Researcher: The target is a ferredoxin from Spirochaetota, possibly one domain of it: MRFTPVAAPNASFTKPAVSPARILYIDLLAIDLSSCARCVPTAGQLESAMKLLKPVAEALGIGFDYRPRVLKSAAQALEAGLLSSPTIRLNGRDIAGELRESVCETCGDLIGSTGSVDCREWVYRGETYCTAPLPLIVEAIMDAMVHLDERPPLAVPRLESLPENLRMFFEAKRNSTEEKGCC

The starting design is a 71-residue minibinder: SEEERRRRRKRRQKAILRDLARKVVDKVFELMDRADRDDDDDDDDDFASSEEFQSFIKEFAKRLKAAQKAA

Here is the predicted structure of the unmutated complex.
Amino acid sequence: MRFTPVAAPNASFTKPAVSPARILYIDLLAIDLSSCARCVPTAGQLESAMKLLKPVAEALGIGFDYRPRVLKSAAQALEAGLLSSPTIRLNGRDIAGELRESVCETCGDLIGSTGSVDCREWVYRGETYCTAPLPLIVEAIMDAMVHLDERPPLAVPRLESLPENLRMFFEAKRNSTEEKGCC
Amino acid sequence: SEEERRRRRKRRQKAILRDLARKVVDKVFELMDRADRDDDDDDDDDFASSEEFQSFIKEFAKRLKAAQKAA
Repeated sequence: MRFTPVAAPNASFTKPAVSPARILYIDLLAIDLSSCARCVPTAGQLESAMKLLKPVAEALGIGFDYRPRVLKSAAQALEAGLLSSPTIRLNGRDIAGELRESVCETCGDLIGSTGSVDCREWVYRGETYCTAPLPLIVEAIMDAMVHLDERPPLAVPRLESLPENLRMFFEAKRNSTEEKGCC
Repeated sequence: SEEERRRRRKRRQKAILRDLARKVVDKVFELMDRADRDDDDDDDDDFASSEEFQSFIKEFAKRLKAAQKAA
């Protein structure tokens, strides 16, 4: 006597789950990437790290998907979950463990005022940097590649409110744009 | 158990890869520090493209593949 189960067509409760490709998503989020003395060099260091590590990624069967974004409004910053500029995320996970900031004069120049704008500082091996140091980024990318299968892409929740310095930046930027829009 | 053996293999692979990652980071620091001291290095976009670094990375990629197979 044999079991012949009629195929239950059933909805598998199995999660669809397998990521179809081995990709590391590399997000750079900033309020400016053209003239900011903090954000531009950090973007350069990130690009250097990806170039340095490309052969390692290939050996592991991992592709980099680099997604730089300039957030031009408070709404965009809220949607992206931006807490500090610049931010680097690997599969949605911020590479810095601690949020630190200091005055960023060149970002203040973007809004044409004496208003204080803060940019991210970076802590690596007990020291603080104004630009994300290349070794910090290289170490973070290597760690993400080693743990890629355990760290699938994570959606970053939108914010309900921005940190005060970003709120003030975008508010001042909006007011500046309204003055210039007089033509 | 099979799950426990799989966990142990993954831990060993991670330890090997972490050690190699540290060596890559140390090499990056070494080459950056040397470039800052030596004005004789004329490569302009240079550090990532240098023959020395490319050779180092190729060797590490080989060791990485071997480490994955051995685990």

What is the site like?

Modeller: It is mostly helical and hydrophobic, with target L52, P55, V56, A59 and L60 on one stretch and L134, P135, V138, M142 and V146 on another. Its more polar residues include S48, K51, Y124, E139, H147 and E150. All structures and outcomes here are model predictions, so experiments could show something different. The starting binder has no reliably predicted position on the target.

Researcher: The first step is L17W+A21F+V25W, in binder helix 1. What happens?

Modeller: It ranks worse, and the start remains the running best. Large aromatic rings offer more surface to bury but also need room. Neither version docks convincingly, so contacts cannot explain the result.

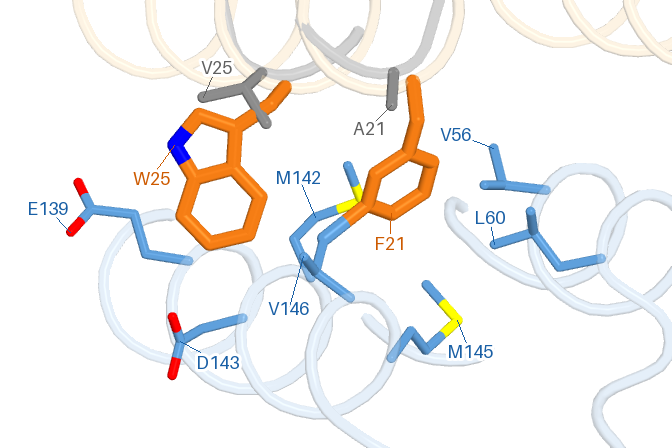
V25W and A21F near target E139, M142 and V146, with the old binder laid onto the new pose, old side chains gray, new ones orange and target residues blue. Here and below, any dashes link polar atoms that lie close in one sampled model; the text follows the consensus of the predictions, so the two can differ.

Researcher: What about D44A+F47L, in helix 2?

Modeller: Predicted affinity is higher, making this the running best. The binder now takes a defined position, where its A44 grazes target Q45, S48 and L134, and its L47 also brushes L134. Removing a carboxylate beside that hydrophobic residue may help, though neither swap is tested alone.

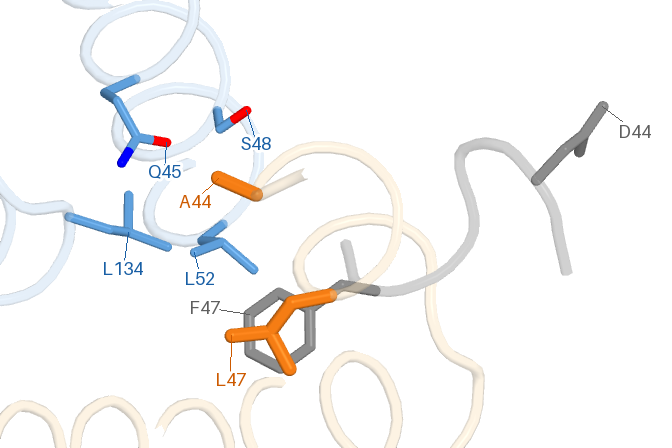
F47L and D44A beside target Q45, S48, L52 and L134.

Researcher: And M32Q+D45R, in helices 1 and 2?

Modeller: The ranking is about the same, so neither is kept. Binder Q32 rests against target L134 as the methionine does, and binder position 45 has no lasting contact with either charge.

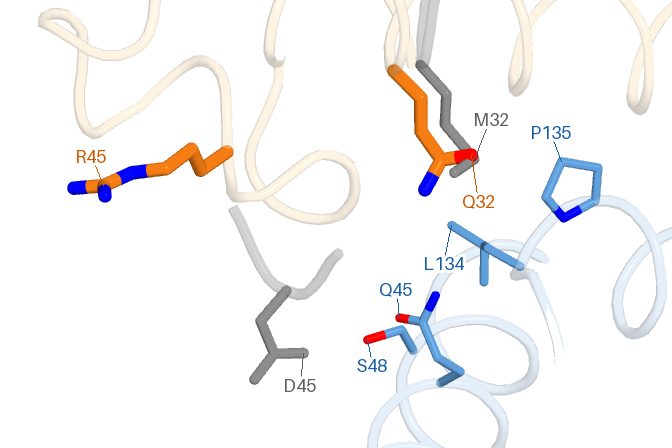
M32Q and D45R with target Q45, S48, L134 and P135.

Researcher: How does I57E+Q68M, in helix 3, fare?

Modeller: The modelled interaction gets far weaker, and the pair is dropped. In the running best, binder I57 lies against target P55, while binder Q68 skims target A59 and L60. The variant cannot be placed reliably. A charge facing the nonpolar proline ring is a plausible cause, but Q68M may contribute.

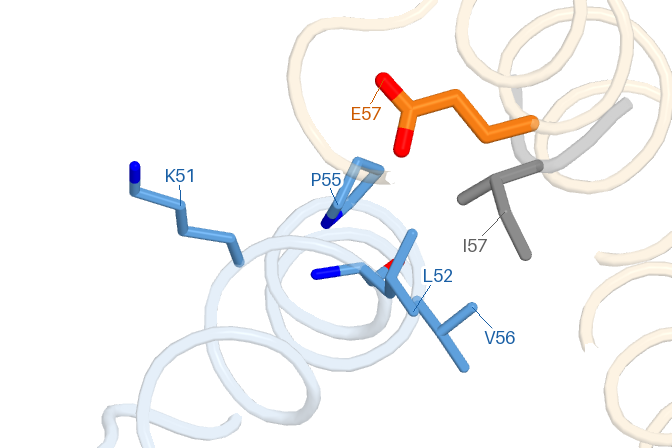
I57E near target K51, L52, P55 and V56.

Researcher: What does F53L+A61Y do in the same helix?

Modeller: It ranks far worse and is discarded. Before the swaps, binder F53 meets target L52 and binder A61 meets target P55. Afterwards the docking is uncertain. Tyrosine may be too bulky where a methyl group fits, or leucine may not replace the phenyl ring's surface.

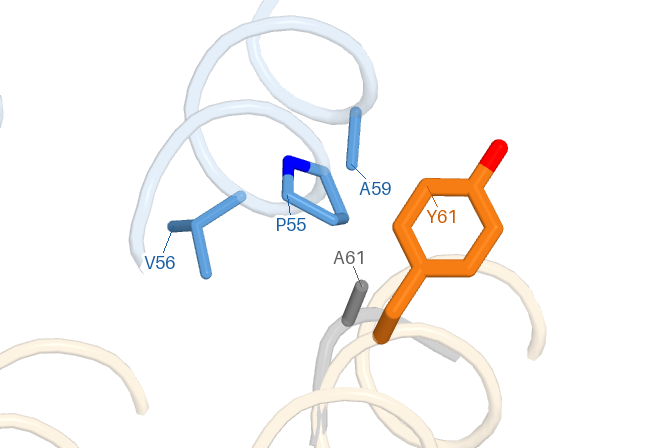
A61Y beside target P55, V56 and A59.

Researcher: Next is L17R+A21Q+S49G, across helices 1 and 2.

Modeller: Predicted affinity is lower, so the running best stands. Binder L17 and A21 cover target V146 and M142 respectively, while binder S49 has no regular partner. With the swaps, no clear binding arrangement emerges. Polar groups probably suit that hydrophobic patch poorly, and glycine could also loosen helix 2.

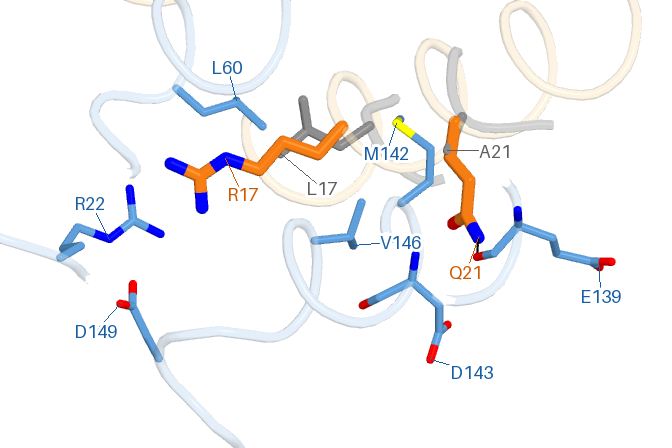
L17R and A21Q near target L60, M142 and V146.

Researcher: What comes of F60K alone, in helix 3?

Modeller: The modelled interaction gets stronger, and the swap is carried forward. Neither side chain at binder position 60 holds a contact with the target, so the interface gives no direct explanation. Lysine may simply suit a solvent-facing position better.

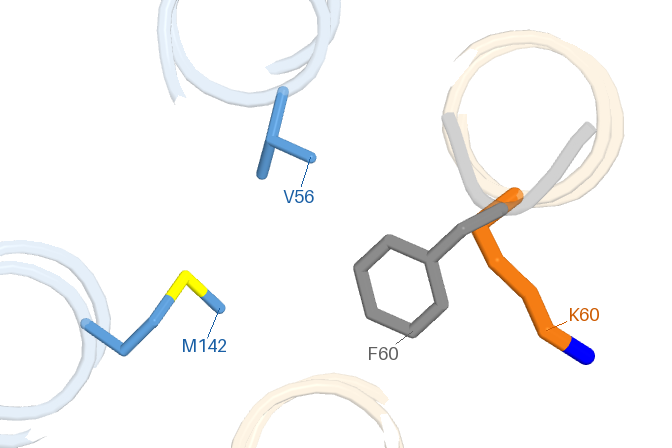
F60K with target V56 and M142.

Researcher: And A48V, in helix 2?

Modeller: Predicted affinity is essentially unchanged, so alanine stays. Binder A48 touches target K51 and L52, whereas valine touches target S48 and L52. It looks like an even trade of neighbours.

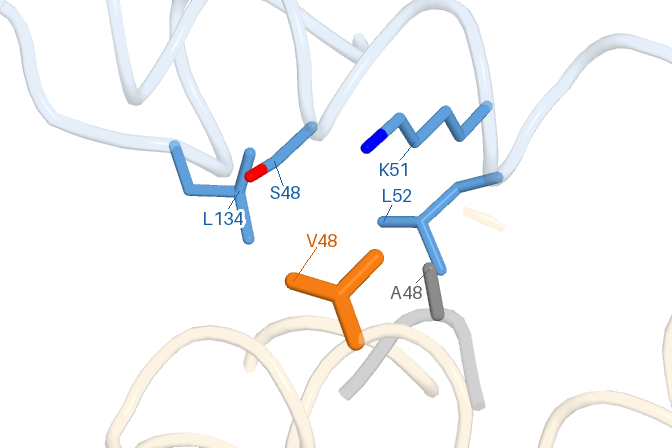
A48V among target S48, K51, L52 and L134.

Researcher: How about Q13M+K65I, in helices 1 and 3?

Modeller: This ranks better and becomes the running best. Binder position 13 has no persistent contact either way. Binder I65 sits against target A59, which the lysine only grazes, and binder Q68 gains a hydrogen bond to the backbone of A59. A nonpolar side chain may seat this end of the helix more closely, though a contribution from Q13M cannot be excluded.

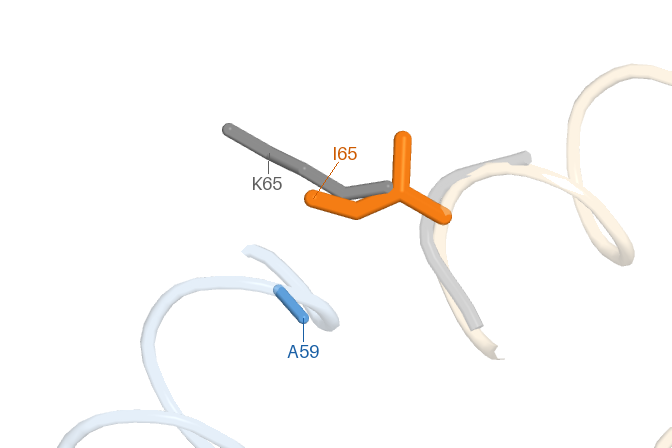
K65I beside target A59.

Researcher: What follows from D46E+I57V, in helices 2 and 3?

Modeller: Predicted affinity is far lower, and both are left behind. Binder D46 has no stable target contact, but binder I57 now spans target P55 and V56. The variant loses its well-defined placement. Shortening isoleucine could leave a gap, which would fit the result with I57E, although each comes with another swap.

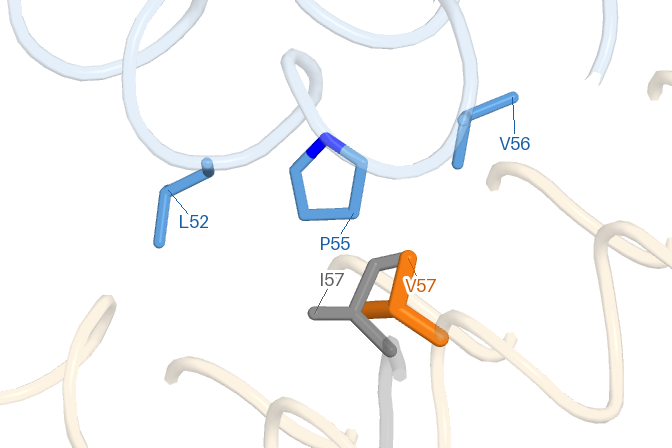
I57V near target L52, P55 and V56.

Researcher: What about R18L+V28Y, in helix 1?

Modeller: The modelled interaction gets stronger, so both join the running best. Binder R18 brushes target V146 and H147, and leucine brushes only V146. Binder Y28 keeps the valine's contacts with target L134 and P135, while target V138 passes to binder V24.

Elsewhere, binder I57 gains target L52, binder A48 moves from target L52 to S48, and binder M32 leaves target L134 and P135. The benefit may come from this broader repacking, and neither swap can take sole credit.

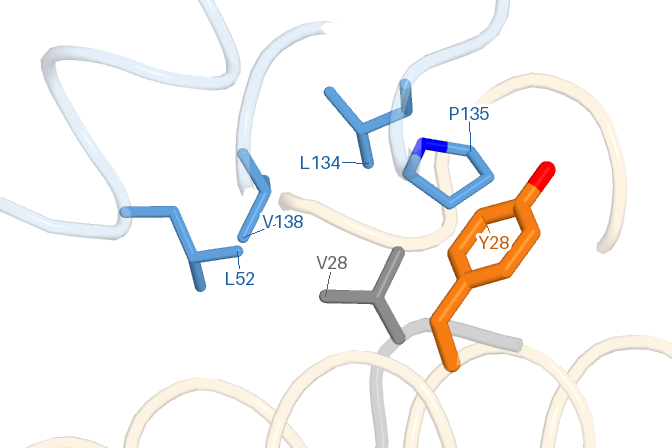
V28Y with target L52, L134, P135 and V138.

Researcher: And D26E, also in helix 1?

Modeller: It ranks far worse, so aspartate is retained. Neither acid makes sustained contact with the target. Binder A48 loses its contact with target S48, but that hardly explains so large an effect from a conservative swap.

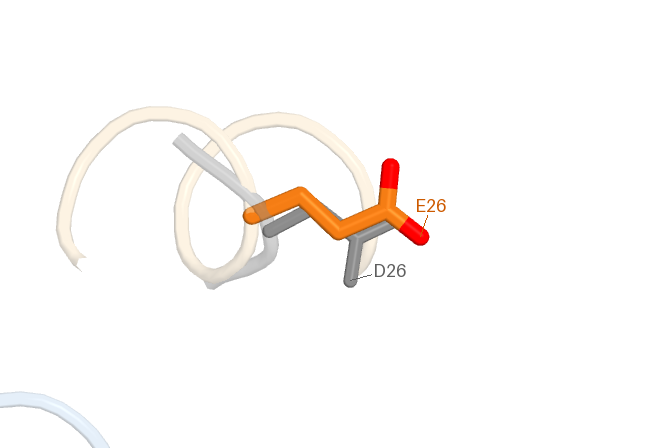
D26E, with no target residue close enough to be drawn.

Researcher: How does F29L+I65T, in helices 1 and 3, turn out?

Modeller: The modelled interaction gets much weaker, and the running best is unchanged. Binder F29 lies against target Y124 and P135, whereas leucine merely skims target R125. Binder T65 has only a glancing contact with target A59, and binder K58 loses target P55. Both swaps appear to give up nonpolar packing, so either could be responsible.

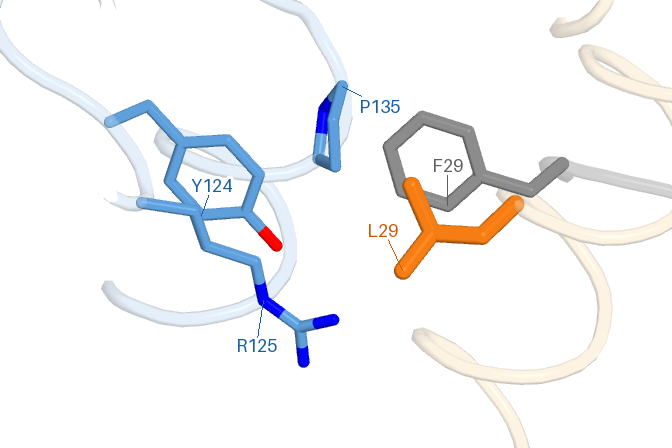
F29L beside target Y124, R125 and P135.

Researcher: What happens with K14R+D45E+A48V, across helices 1 and 2?

Modeller: Predicted affinity is higher, and all three are kept. Binder K14 touches target V146 and H147 and hydrogen bonds to the histidine. Arginine keeps V146 and exchanges H147 for a salt bridge with target E150. Binder E45 just reaches target S48, where aspartate has no steady partner. Binder V48 keeps target S48 and adds L52 and L134, while binder K58 loses target P55.

Since A48V alone is neutral in the earlier design, the gain may come from the other swaps, or from valine fitting the repacked interface better.

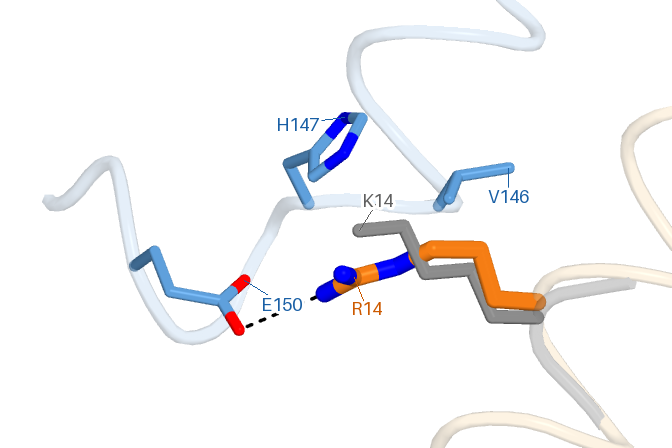
K14R with target V146, H147 and E150.

Researcher: And Y28I+D39G+Q68R, in helix 1, a loop and helix 3?

Modeller: That ranks worse and is not adopted. Binder I28 keeps target L134 and P135 and adds L52 and V138. Binder R68 keeps the hydrogen bond to the backbone of target A59 and adds L60, while binder position 39 has no lasting contact either way. Binder E45 even gains a hydrogen bond to target S48 and a salt bridge with K51.

However, binder V24 and V25 lose target V138 and P135 respectively. Those losses, or a more flexible loop, may outweigh the new contacts.

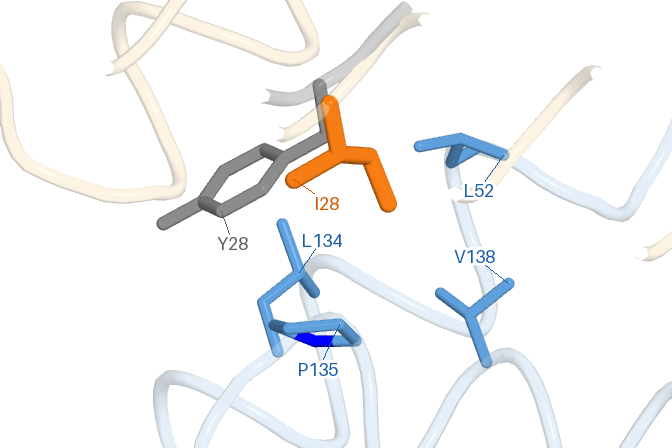
Y28I among target L52, L134, P135 and V138.

Researcher: Which design is best overall?

Modeller: The one carrying Q13M+K14R+R18L+V28Y+D44A+D45E+F47L+A48V+F60K+K65I. It ranks far better than the start, and its interface is predicted with confidence.

Its sequence is: SEEERRRRRKRRMRAILLDLARKVVDKYFELMDRADRDDDDDDAEDLVSSEEFQSFIKEKAKRLIAAQKAA

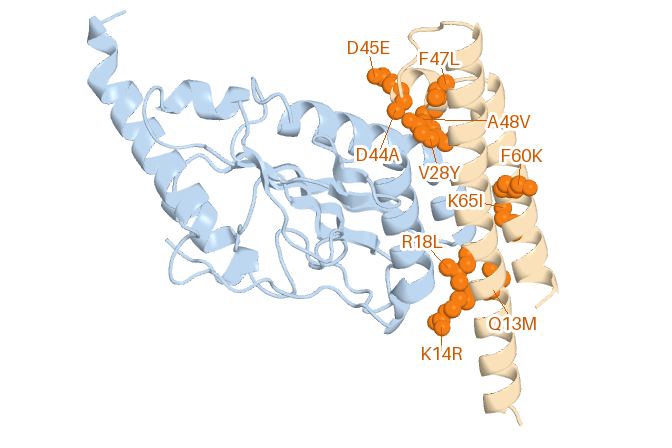
The whole final complex, with the target pale blue, the binder pale orange and side chains that differ from the start as orange spheres.

Researcher: So what does this target want from a binder?

Modeller: The predictions favor a broad hydrophobic face with polar contacts at its ends. In helix 1, binder L17, L20 and A21 cover target V56, L60, M142 and V146, and binder V24 and V25 meet target P135, V138 and E139. The binder's aromatic Y28 and F29 cover target Y124, L134 and P135, while its basic K10 and R14 pair with target E150.

In helix 2, compact nonpolar A44 and V48 fit beside target L134. In helix 3, binder F53, I57 and a small A61 cover target L52 and P55. The binder's aliphatic L64 and I65 meet the patch around target A59, whose backbone takes a hydrogen bond from binder Q68. Away from the contacts, lysine is favored over phenylalanine at binder position 60, and aspartate over glutamate at 26.

The other cautions are less certain because they come from combined swaps. On the binder, the predictions argue against bulky aromatics at 17, 21, 25 and 61, polar or charged residues at 17, 21, 57 and 65, and smaller side chains at 28, 29, 53 and 57.